# Nanobody variants against a PWWP domain-containing protein

The target was a PWWP domain-containing protein from Bilateria, possibly a single domain of it. Its site consisted mostly of loops, bordered by helix and strand residues.

Target sequence: MEPLQLVWAKCRGYPWYPALIIDPKMPKGFIYNGVPLPVPPQDVLNLKKNYSHEPILYLVLFFDVKRTWQWLPPNKLELLGIDKAVDQAKMVESRKPTERKAVKKAFGDAMQFRKQVDGGK

Starting nanobody: EVQLVESGGGLVQPGRSLTLSCAASGSISDDDAMGWYRQAPGKQRELVAAIFLDNTYYADSVKGRFTISRDNAKNSIYLQMNSLRPEDTALYYCARIDPDVILKIYWGQGTQVTVSS

Co-folded model of the target and the binder:
Amino acid sequence: MEPLQLVWAKCRGYPWYPALIIDPKMPKGFIYNGVPLPVPPQDVLNLKKNYSHEPILYLVLFFDVKRTWQWLPPNKLELLGIDKAVDQAKMVESRKPTERKAVKKAFGDAMQFRKQVDGGK
Amino acid sequence: EVQLVESGGGLVQPGRSLTLSCAASGSISDDDAMGWYRQAPGKQRELVAAIFLDNTYYADSVKGRFTISRDNAKNSIYLQMNSLRPEDTALYYCARIDPDVILKIYWGQGTQVTVSS
Repeated sequence: MEPLQLVWAKCRGYPWYPALIIDPKMPKGFIYNGVPLPVPPQDVLNLKKNYSHEPILYLVLFFDVKRTWQWLPPNKLELLGIDKAVDQAKMVESRKPTERKAVKKAFGDAMQFRKQVDGGK
Repeated sequence: EVQLVESGGGLVQPGRSLTLSCAASGSISDDDAMGWYRQAPGKQRELVAAIFLDNTYYADSVKGRFTISRDNAKNSIYLQMNSLRPEDTALYYCARIDPDVILKIYWGQGTQVTVSS
């Protein structure tokens, strides 16, 4: 997995949720194929040391309303927008209608991000 | 909220130049990402140029011909368009792009650019 790939990301107590892998060393002012990217806050970067037991960590930015940051190991990440059957399964997985609606909206935002960065070339 | 007003559009012949301006109603700074988009008839709106701090971005179709610039003292951004072609004909939109919320964009009203003999 690499920075700027779209992923399904799994946190305890939440459904698999659309997110973007972010390079924690990304400079301020970076424009990726026409999309300005947010820089991770320092307090988010400082939290990495709380996961020192994990040999590999990725920083993700969720497509939730608040654009939440999270450090996650690779086994909590799966590529998004590659396999339609995987995407559909994750969008309907939650038993809660409000969670399904939120996941579907976030997936739409992730696809809009891909469209923008692909169209920027 | 911040409102954006574009100006400087018009009818020009191929090969000529045009400068678009965008005035913001509130303060803008280098920490604000700003850009120009365009929408040709029957097509989707596309990014033309963006500026964020010291970095700029240009769509491949306009590189070397268009230049985005920012004047924070005037709360304005500009698009210098040189060597205009008929395919540059579009409604051009100024945009403020939220630095913290990916793909949250605040649009201006648009200014028409028509490149025709």

Nothing was measured in the laboratory; all structures and outcomes were computed. Numbering runs sequentially along each chain, without an antibody scheme.

Initially, the binder's CDR2 loop lay against the target loop spanning K28 to P36, while CDR3 reached target P38, R67 and F113. Each trial was compared with the parent, the best design up to that point.

## Trial 1: Y to N at position 57

Binder Y57, in CDR2, lay against target I31, N33, G34 and G120 and hydrogen-bonded to the G120 backbone. With asparagine there, the variant scored below the parent. It could not be placed reliably on the target, perhaps because a short amide cannot span the surface that tyrosine covered.

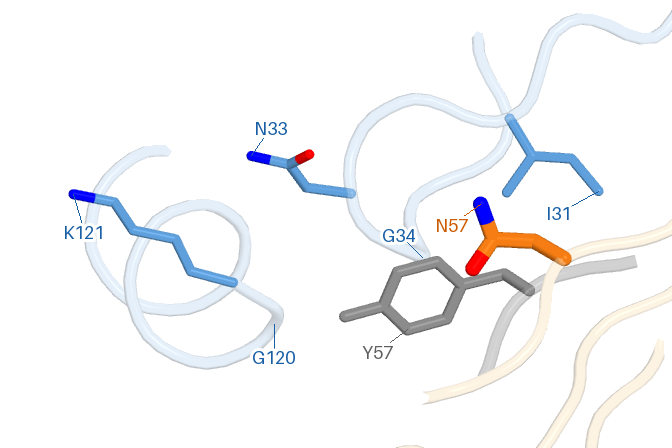
Y (gray) to N (orange) at position 57, with target I31, N33, G34 and G120 (blue). Each close-up shows one of several predicted models, with close polar atoms joined by dashes; the text counts only contacts that most of the models share.

## Trial 2: I to F at position 97

Phenylalanine replaced binder I97, a CDR3 residue resting on target P36. Predicted binding was improved, and the variant became the parent. F97 still met P36, while binder L103 gained contact with target V35. Aromatic faces stack well on proline rings, which may explain the gain.

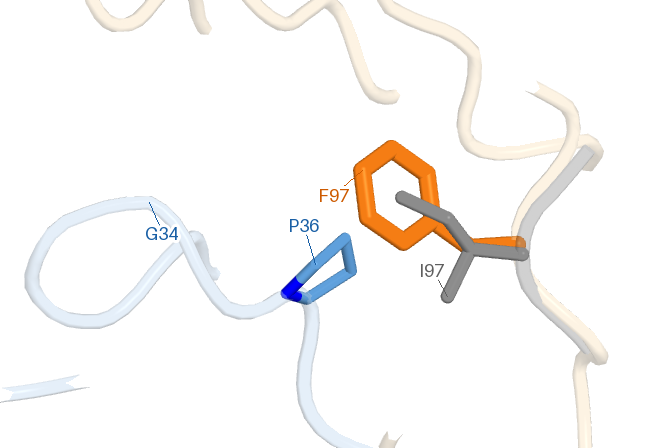
I to F at position 97, beside target G34 and P36.

## Trial 3: I to Y at position 51, N to H at 55, F to Y at 97, D to E at 100

Binder I51 grazed target I31, and binder D100 grazed P38 and R67. The binder's N55 hydrogen-bonded to the target G29 backbone, and its F97 covered P36. The combination ranked far lower and yielded no dependable binding geometry. Larger side chains may have crowded the interface, but no single edit could be blamed.

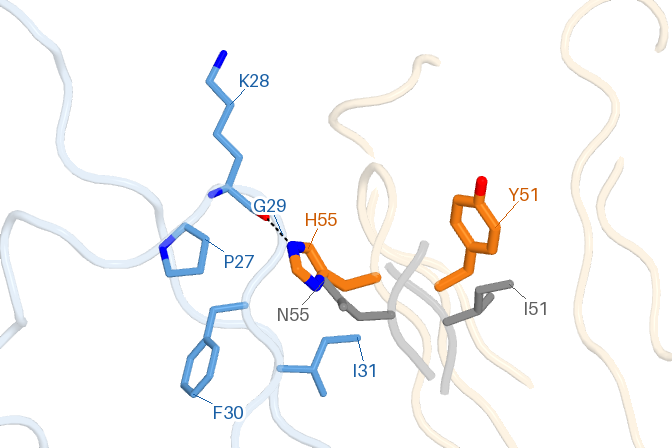
N to H at position 55 and I to Y at 51, near target P27 to I31.

## Trial 4: Y to V at position 57

Valine replaced binder Y57, which linked the target's I31 loop to G120. Predicted binding was greatly reduced. The binder's placement became uncertain, plausibly because valine is hydrophobic but has neither tyrosine's reach nor its hydroxyl.

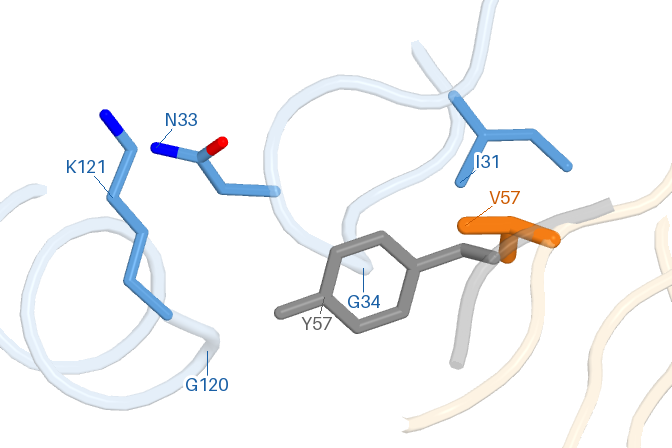
Y to V at position 57, among target I31, N33, G34 and G120.

## Trial 5: F to H at position 52, L to G at 53, N to S at 55, Y to F at 57

These edits spanned CDR2, where F52 touched target G29, I31 and P36, and L53 touched target K28 and G29. Binder N55 and Y57 supplied hydrogen bonds to the target backbone. The variant scored far below the parent. No convincing complex emerged, probably reflecting combined losses of nonpolar surface and hydrogen bonding.

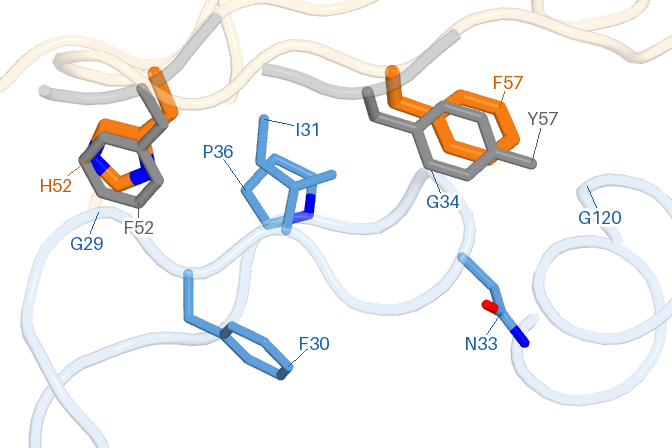
Y to F at position 57 and F to H at 52, with target G29, I31, P36 and G120.

## Trial 6: N to G at position 55

Glycine removed the side chain of binder N55, the hydrogen-bond partner of the target G29 backbone. This was expected to hurt badly. The binding mode was unresolved; losing the amide and making CDR2 more flexible could both have contributed.

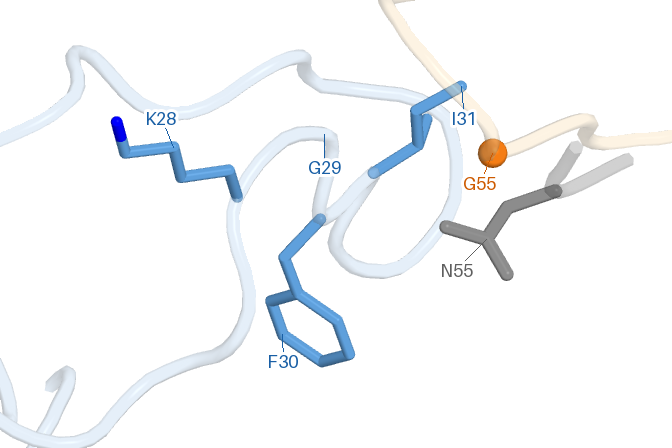
N to G at position 55, beside target K28 to I31.

## Trial 7: V to R at position 101

Binder V101, which only brushed target R67 in this parent, became arginine. The variant ranked higher and was carried forward. Binder R101 and D100 now packed against R67, and binder I102 reached target L20, although binder L103 lost target Q112. Two arginines cannot form a salt bridge, so the benefit more likely came from packing by the longer side chain and a resettled CDR3.

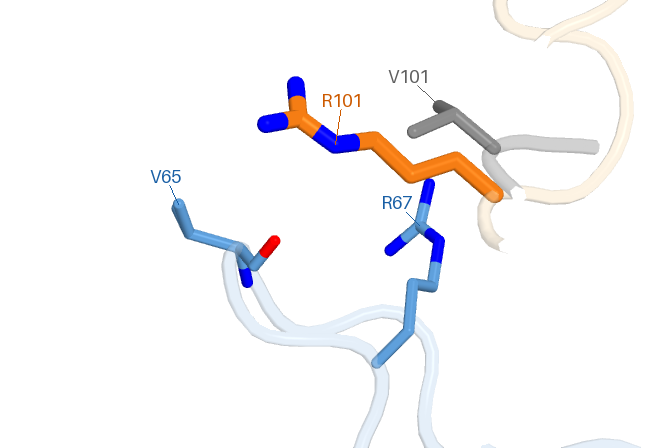
V to R at position 101, near target V65 and R67.

## Trial 8: R to K at position 101

Lysine replaced binder R101, which lay against target R67. It was inferior by the score. K101 still touched R67, but binder D100 no longer packed there. Binder I102 traded target L20 and P38 for V35 and R67, including a backbone hydrogen bond to the latter. Since the charge was conserved, arginine's flat guanidinium group probably mattered.

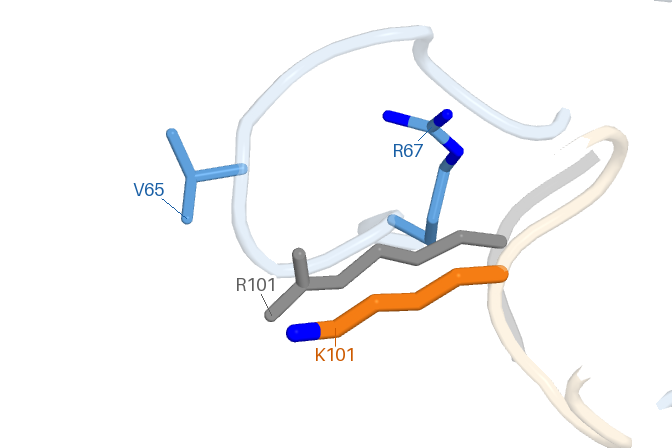
R to K at position 101, near target V65 and R67.

## Trial 9: I to Y at position 102

Binder I102 sat in a hydrophobic patch formed by target L20, P38, L61, F63 and F113. With tyrosine, predicted binding was sharply reduced. No trustworthy arrangement was found, suggesting that the ring was too bulky or its hydroxyl costly to bury.

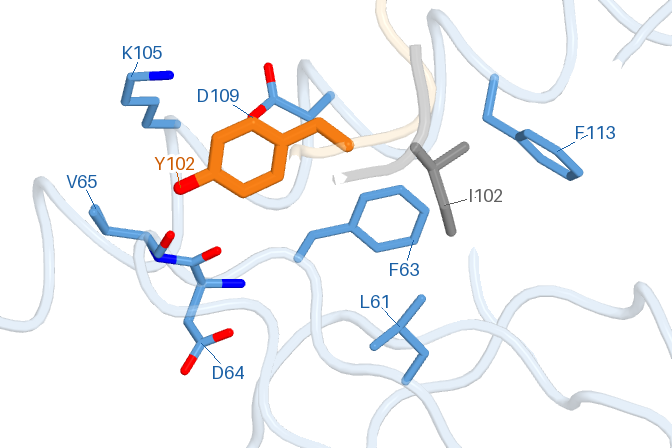
I to Y at position 102, with target L61, F63, D109 and F113.

## Trial 10: N to M at position 55

Methionine took the place of binder N55 at its hydrogen bond with the target G29 backbone. The variant ranked far lower, and its position on the target was unclear. Like glycine, methionine lacks an amide, which pointed to a need for specific polar geometry here.

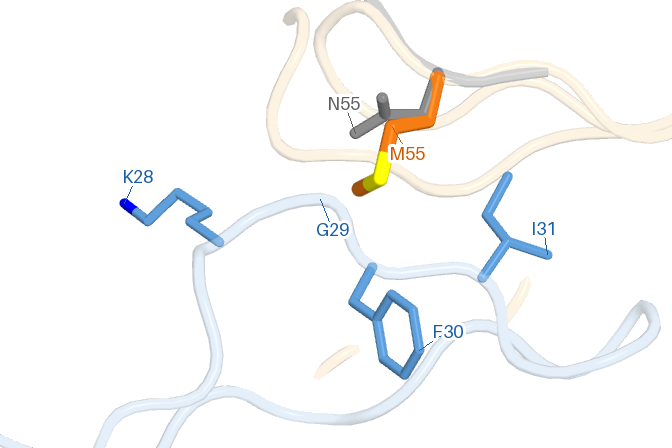
N to M at position 55, laid onto the earlier design's pose beside target K28 to I31.

## Trial 11: P to Q at position 99

Binder P99, in CDR3, made only glancing contact with target P38. Glutamine scored below it. Q99 engaged P38 no better, and neighboring contacts shifted. Binder I102 gained a backbone hydrogen bond to target R67 but lost L20, binder L103 regained target Q112, and binder D100 stopped packing against R67. Glutamine may have given up proline's rigidity without adding packing of its own.

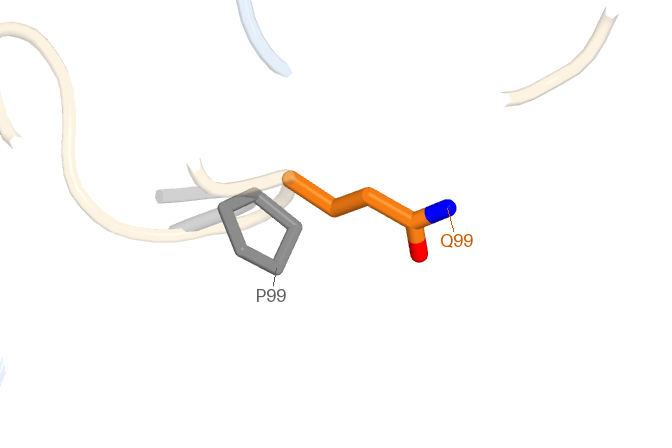
P to Q at position 99, with no target residue close enough to draw.

## Trial 12: Y to N at position 57

Asparagine again replaced binder Y57, still against target I31, N33, G34 and G120, but now in a parent carrying F97 and R101. Predicted binding was greatly reduced. The complex was again poorly defined, so the CDR3 edits apparently could not compensate for losing the tyrosine.

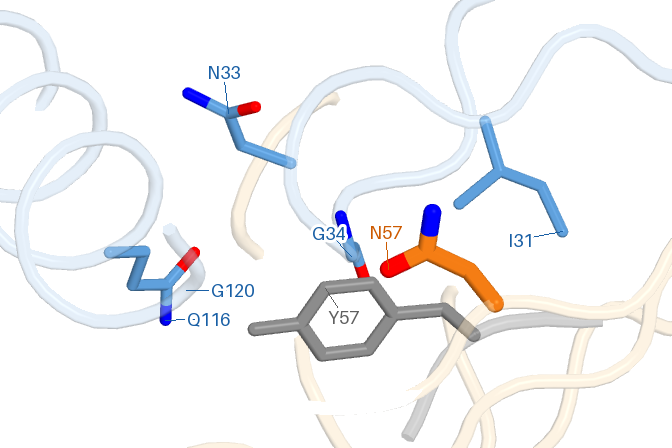
Y to N at position 57, among target I31, N33, G34, Q116 and G120.

## Trial 13: F to N at position 52, P to V at 99, D to Q at 100, I to L at 102

Binder F52 covered target G29, I31 and P36. In CDR3, P99 skimmed target P38, D100 met target R67, and I102 occupied the hydrophobic patch. The combination was superior by the score and became the parent.

Binder N52 kept target G29 and I31 and hydrogen-bonded to the G29 backbone, but lost P36. Binder V99 lay along target P36, L37 and P38, while Q100 made little contact. Binder L102 touched target F63 and F113, and both it and R101 formed backbone hydrogen bonds to target R67, although R101 no longer packed there. Binder L103 exchanged target V35 for D109 and Q112. A better CDR3 fit was a plausible cause, though this trial isolated no edit.

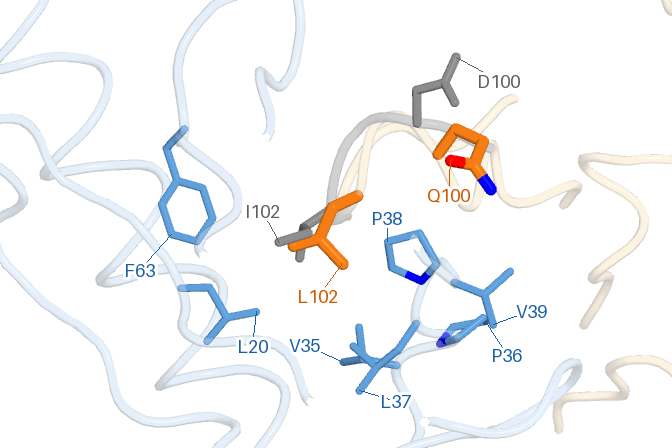
I to L at position 102 and D to Q at 100, with target L20, P36, P38 and F63.

## Trial 14: L to Y at position 53, N to H at 55, T to R at 56, V to T at 99

In the binder, L53 touched target K28 and G29, N55 bonded to the G29 backbone, T56 grazed target I31, and V99 lined target P36 to P38. Together the edits scored far below the parent.

Binder Y53 and R56 kept their predecessors' contacts, and N52 gained target P36. Binder H55 moved its hydrogen bond to the target K28 backbone and lay on G29, F30 and I31, while binder T99 merely brushed target P38. The shifted bond and the lost valine packing were both possible causes.

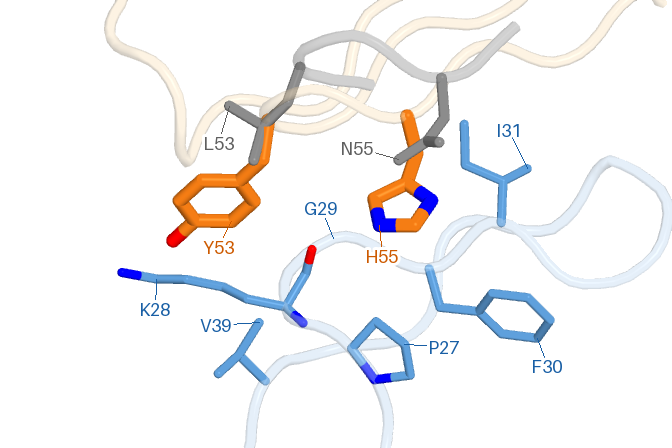
N to H at position 55 and L to Y at 53, near target K28, G29, F30 and I31.

## Trial 15: L to I at position 102

Binder L102, which touched target F63 and F113 and made a backbone hydrogen bond to R67, reverted to isoleucine. The edit was expected to hurt severely, and it left no reliable docking geometry. Earlier parents had accommodated isoleucine, so its branching near the backbone may have been unsuitable specifically in the edited CDR3.

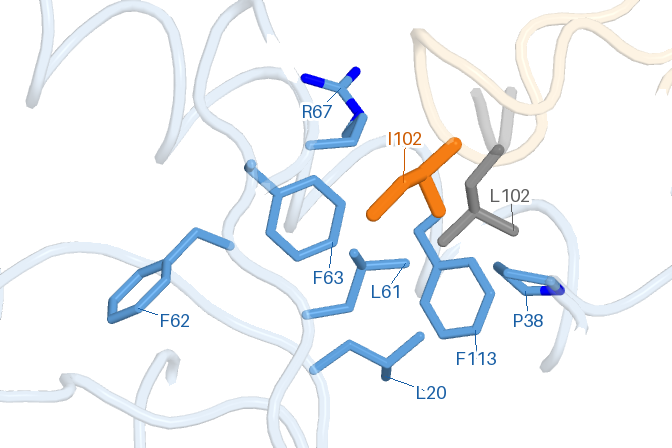
L to I at position 102, among target L20, L61, F63, R67 and F113.

## Trial 16: N to F at position 52

Binder N52, touching target G29 and I31 and bonded to the G29 backbone, reverted to phenylalanine. This variant scored above the parent and replaced it. F52 gave up the hydrogen bond but covered target P36 as well as G29 and I31. Burying this nonpolar surface seemed worth more, and trial 13 had probably gained despite its asparagine.

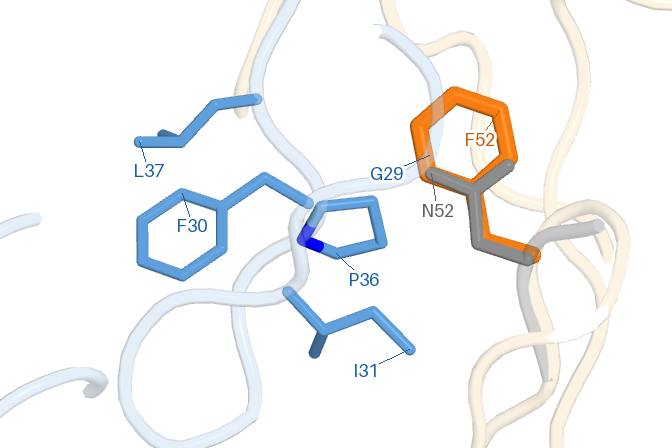
N to F at position 52, beside target G29, I31 and P36.

## Trial 17: D to E at position 30, I to M at 51, Y to L at 57, F to L at 97

Binder D30, in CDR1, and I51 lightly touched target K28 and I31, respectively. Binder Y57 bridged the I31 loop and target G120, and binder F97 rested on target P36. Predicted binding was much reduced. Of the new binder residues, E30 had no stable contact, M51 remained peripheral, L57 kept only I31, and L97 still met P36. Losing the aromatic rings was a likely cost, though the effects were not separated.

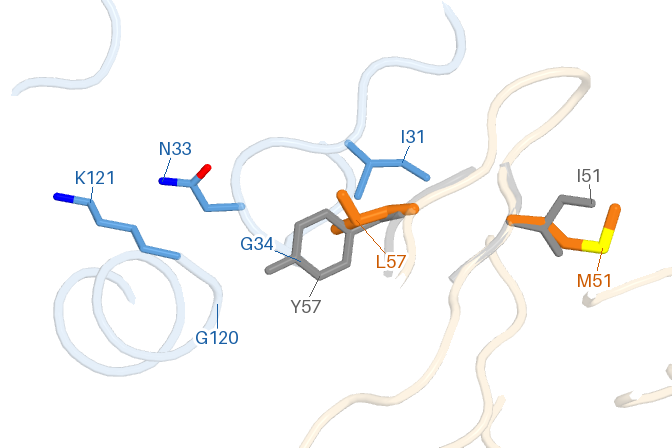
Y to L at position 57 and I to M at 51, with target I31, N33, G34 and G120.

## Trial 18: T to Y at position 56

Tyrosine replaced binder T56, which scarcely reached target I31. Predicted binding was essentially unchanged, and the parent was retained. Although binder N55 gained packing against target G29, Y56 stayed marginal, so its extra bulk probably went unused.

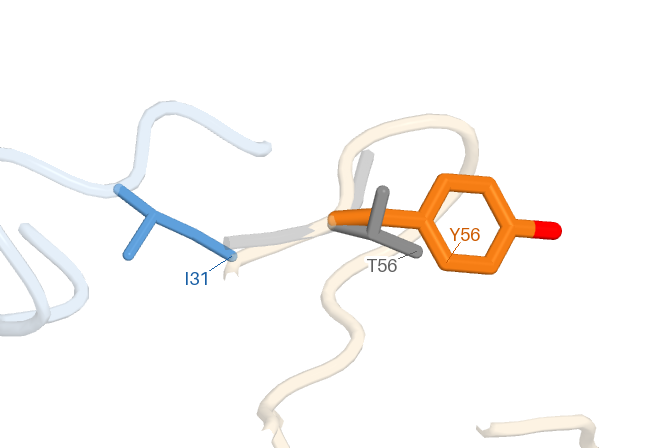
T to Y at position 56, near target I31.

## Trial 19: Y to L at position 57

Leucine, now the sole edit, replaced binder Y57 against target I31, N33, G34 and G120. The variant ranked lower. L57 retained only I31 and lost the hydrogen bond to G120, suggesting again that hydrophobicity could not substitute for tyrosine's length and polar tip.

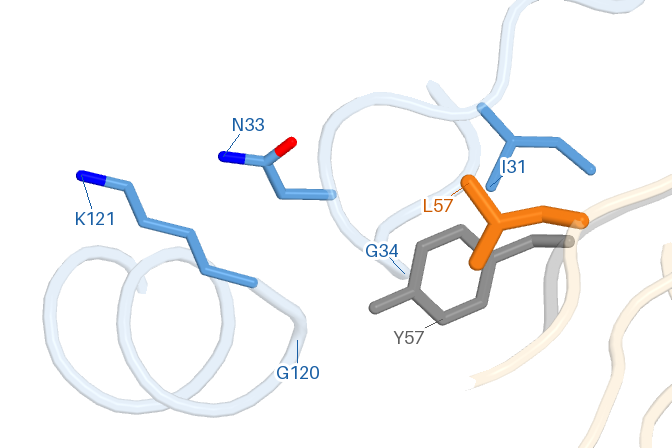
Y to L at position 57, among target I31, N33, G34 and G120.

## The final design

The best design came from trial 16 and ranked far higher than the start. It carried I to F at position 97, P to V at 99, D to Q at 100, V to R at 101 and I to L at 102, all in CDR3.

Final sequence: EVQLVESGGGLVQPGRSLTLSCAASGSISDDDAMGWYRQAPGKQRELVAAIFLDNTYYADSVKGRFTISRDNAKNSIYLQMNSLRPEDTALYYCARFDVQRLLKIYWGQGTQVTVSS

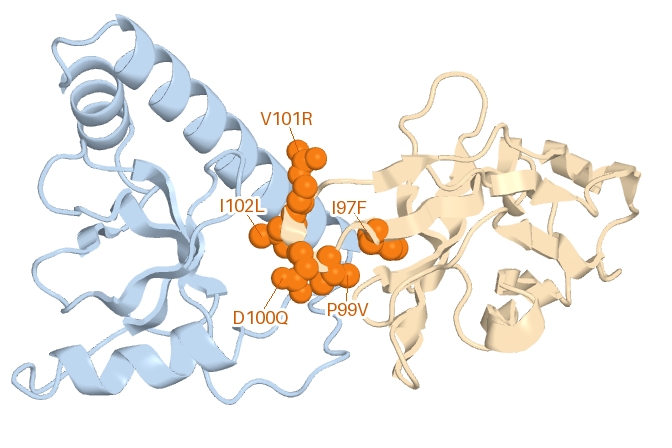
The final complex, with the target pale blue, the binder pale orange and side chains differing from the start as orange spheres.

## What this target wants from a binder

In CDR2, the predictions favored aromatic cover and hydrogen bonds to the target backbone: F52 over target I31 and P36, the small amide of N55 at target G29, and Y57 reaching target G120. Binder L53 added packing and binder D31 a salt bridge, both at target K28, though neither was tested alone.

In CDR3, they favored aromatic F97 on target P36 and arginine over valine or lysine at 101, beside target R67. The preferred loop also placed nonpolar V99 along target P36 to P38, L102 against target F63 and F113, and L103 on the target helix.

The predictions argued against replacing binder N55, shortening Y57, or putting glutamine at 99 or tyrosine at 102. Even isoleucine at 102 was disfavored once its neighbors had changed, so a conservative swap was best judged within its own loop.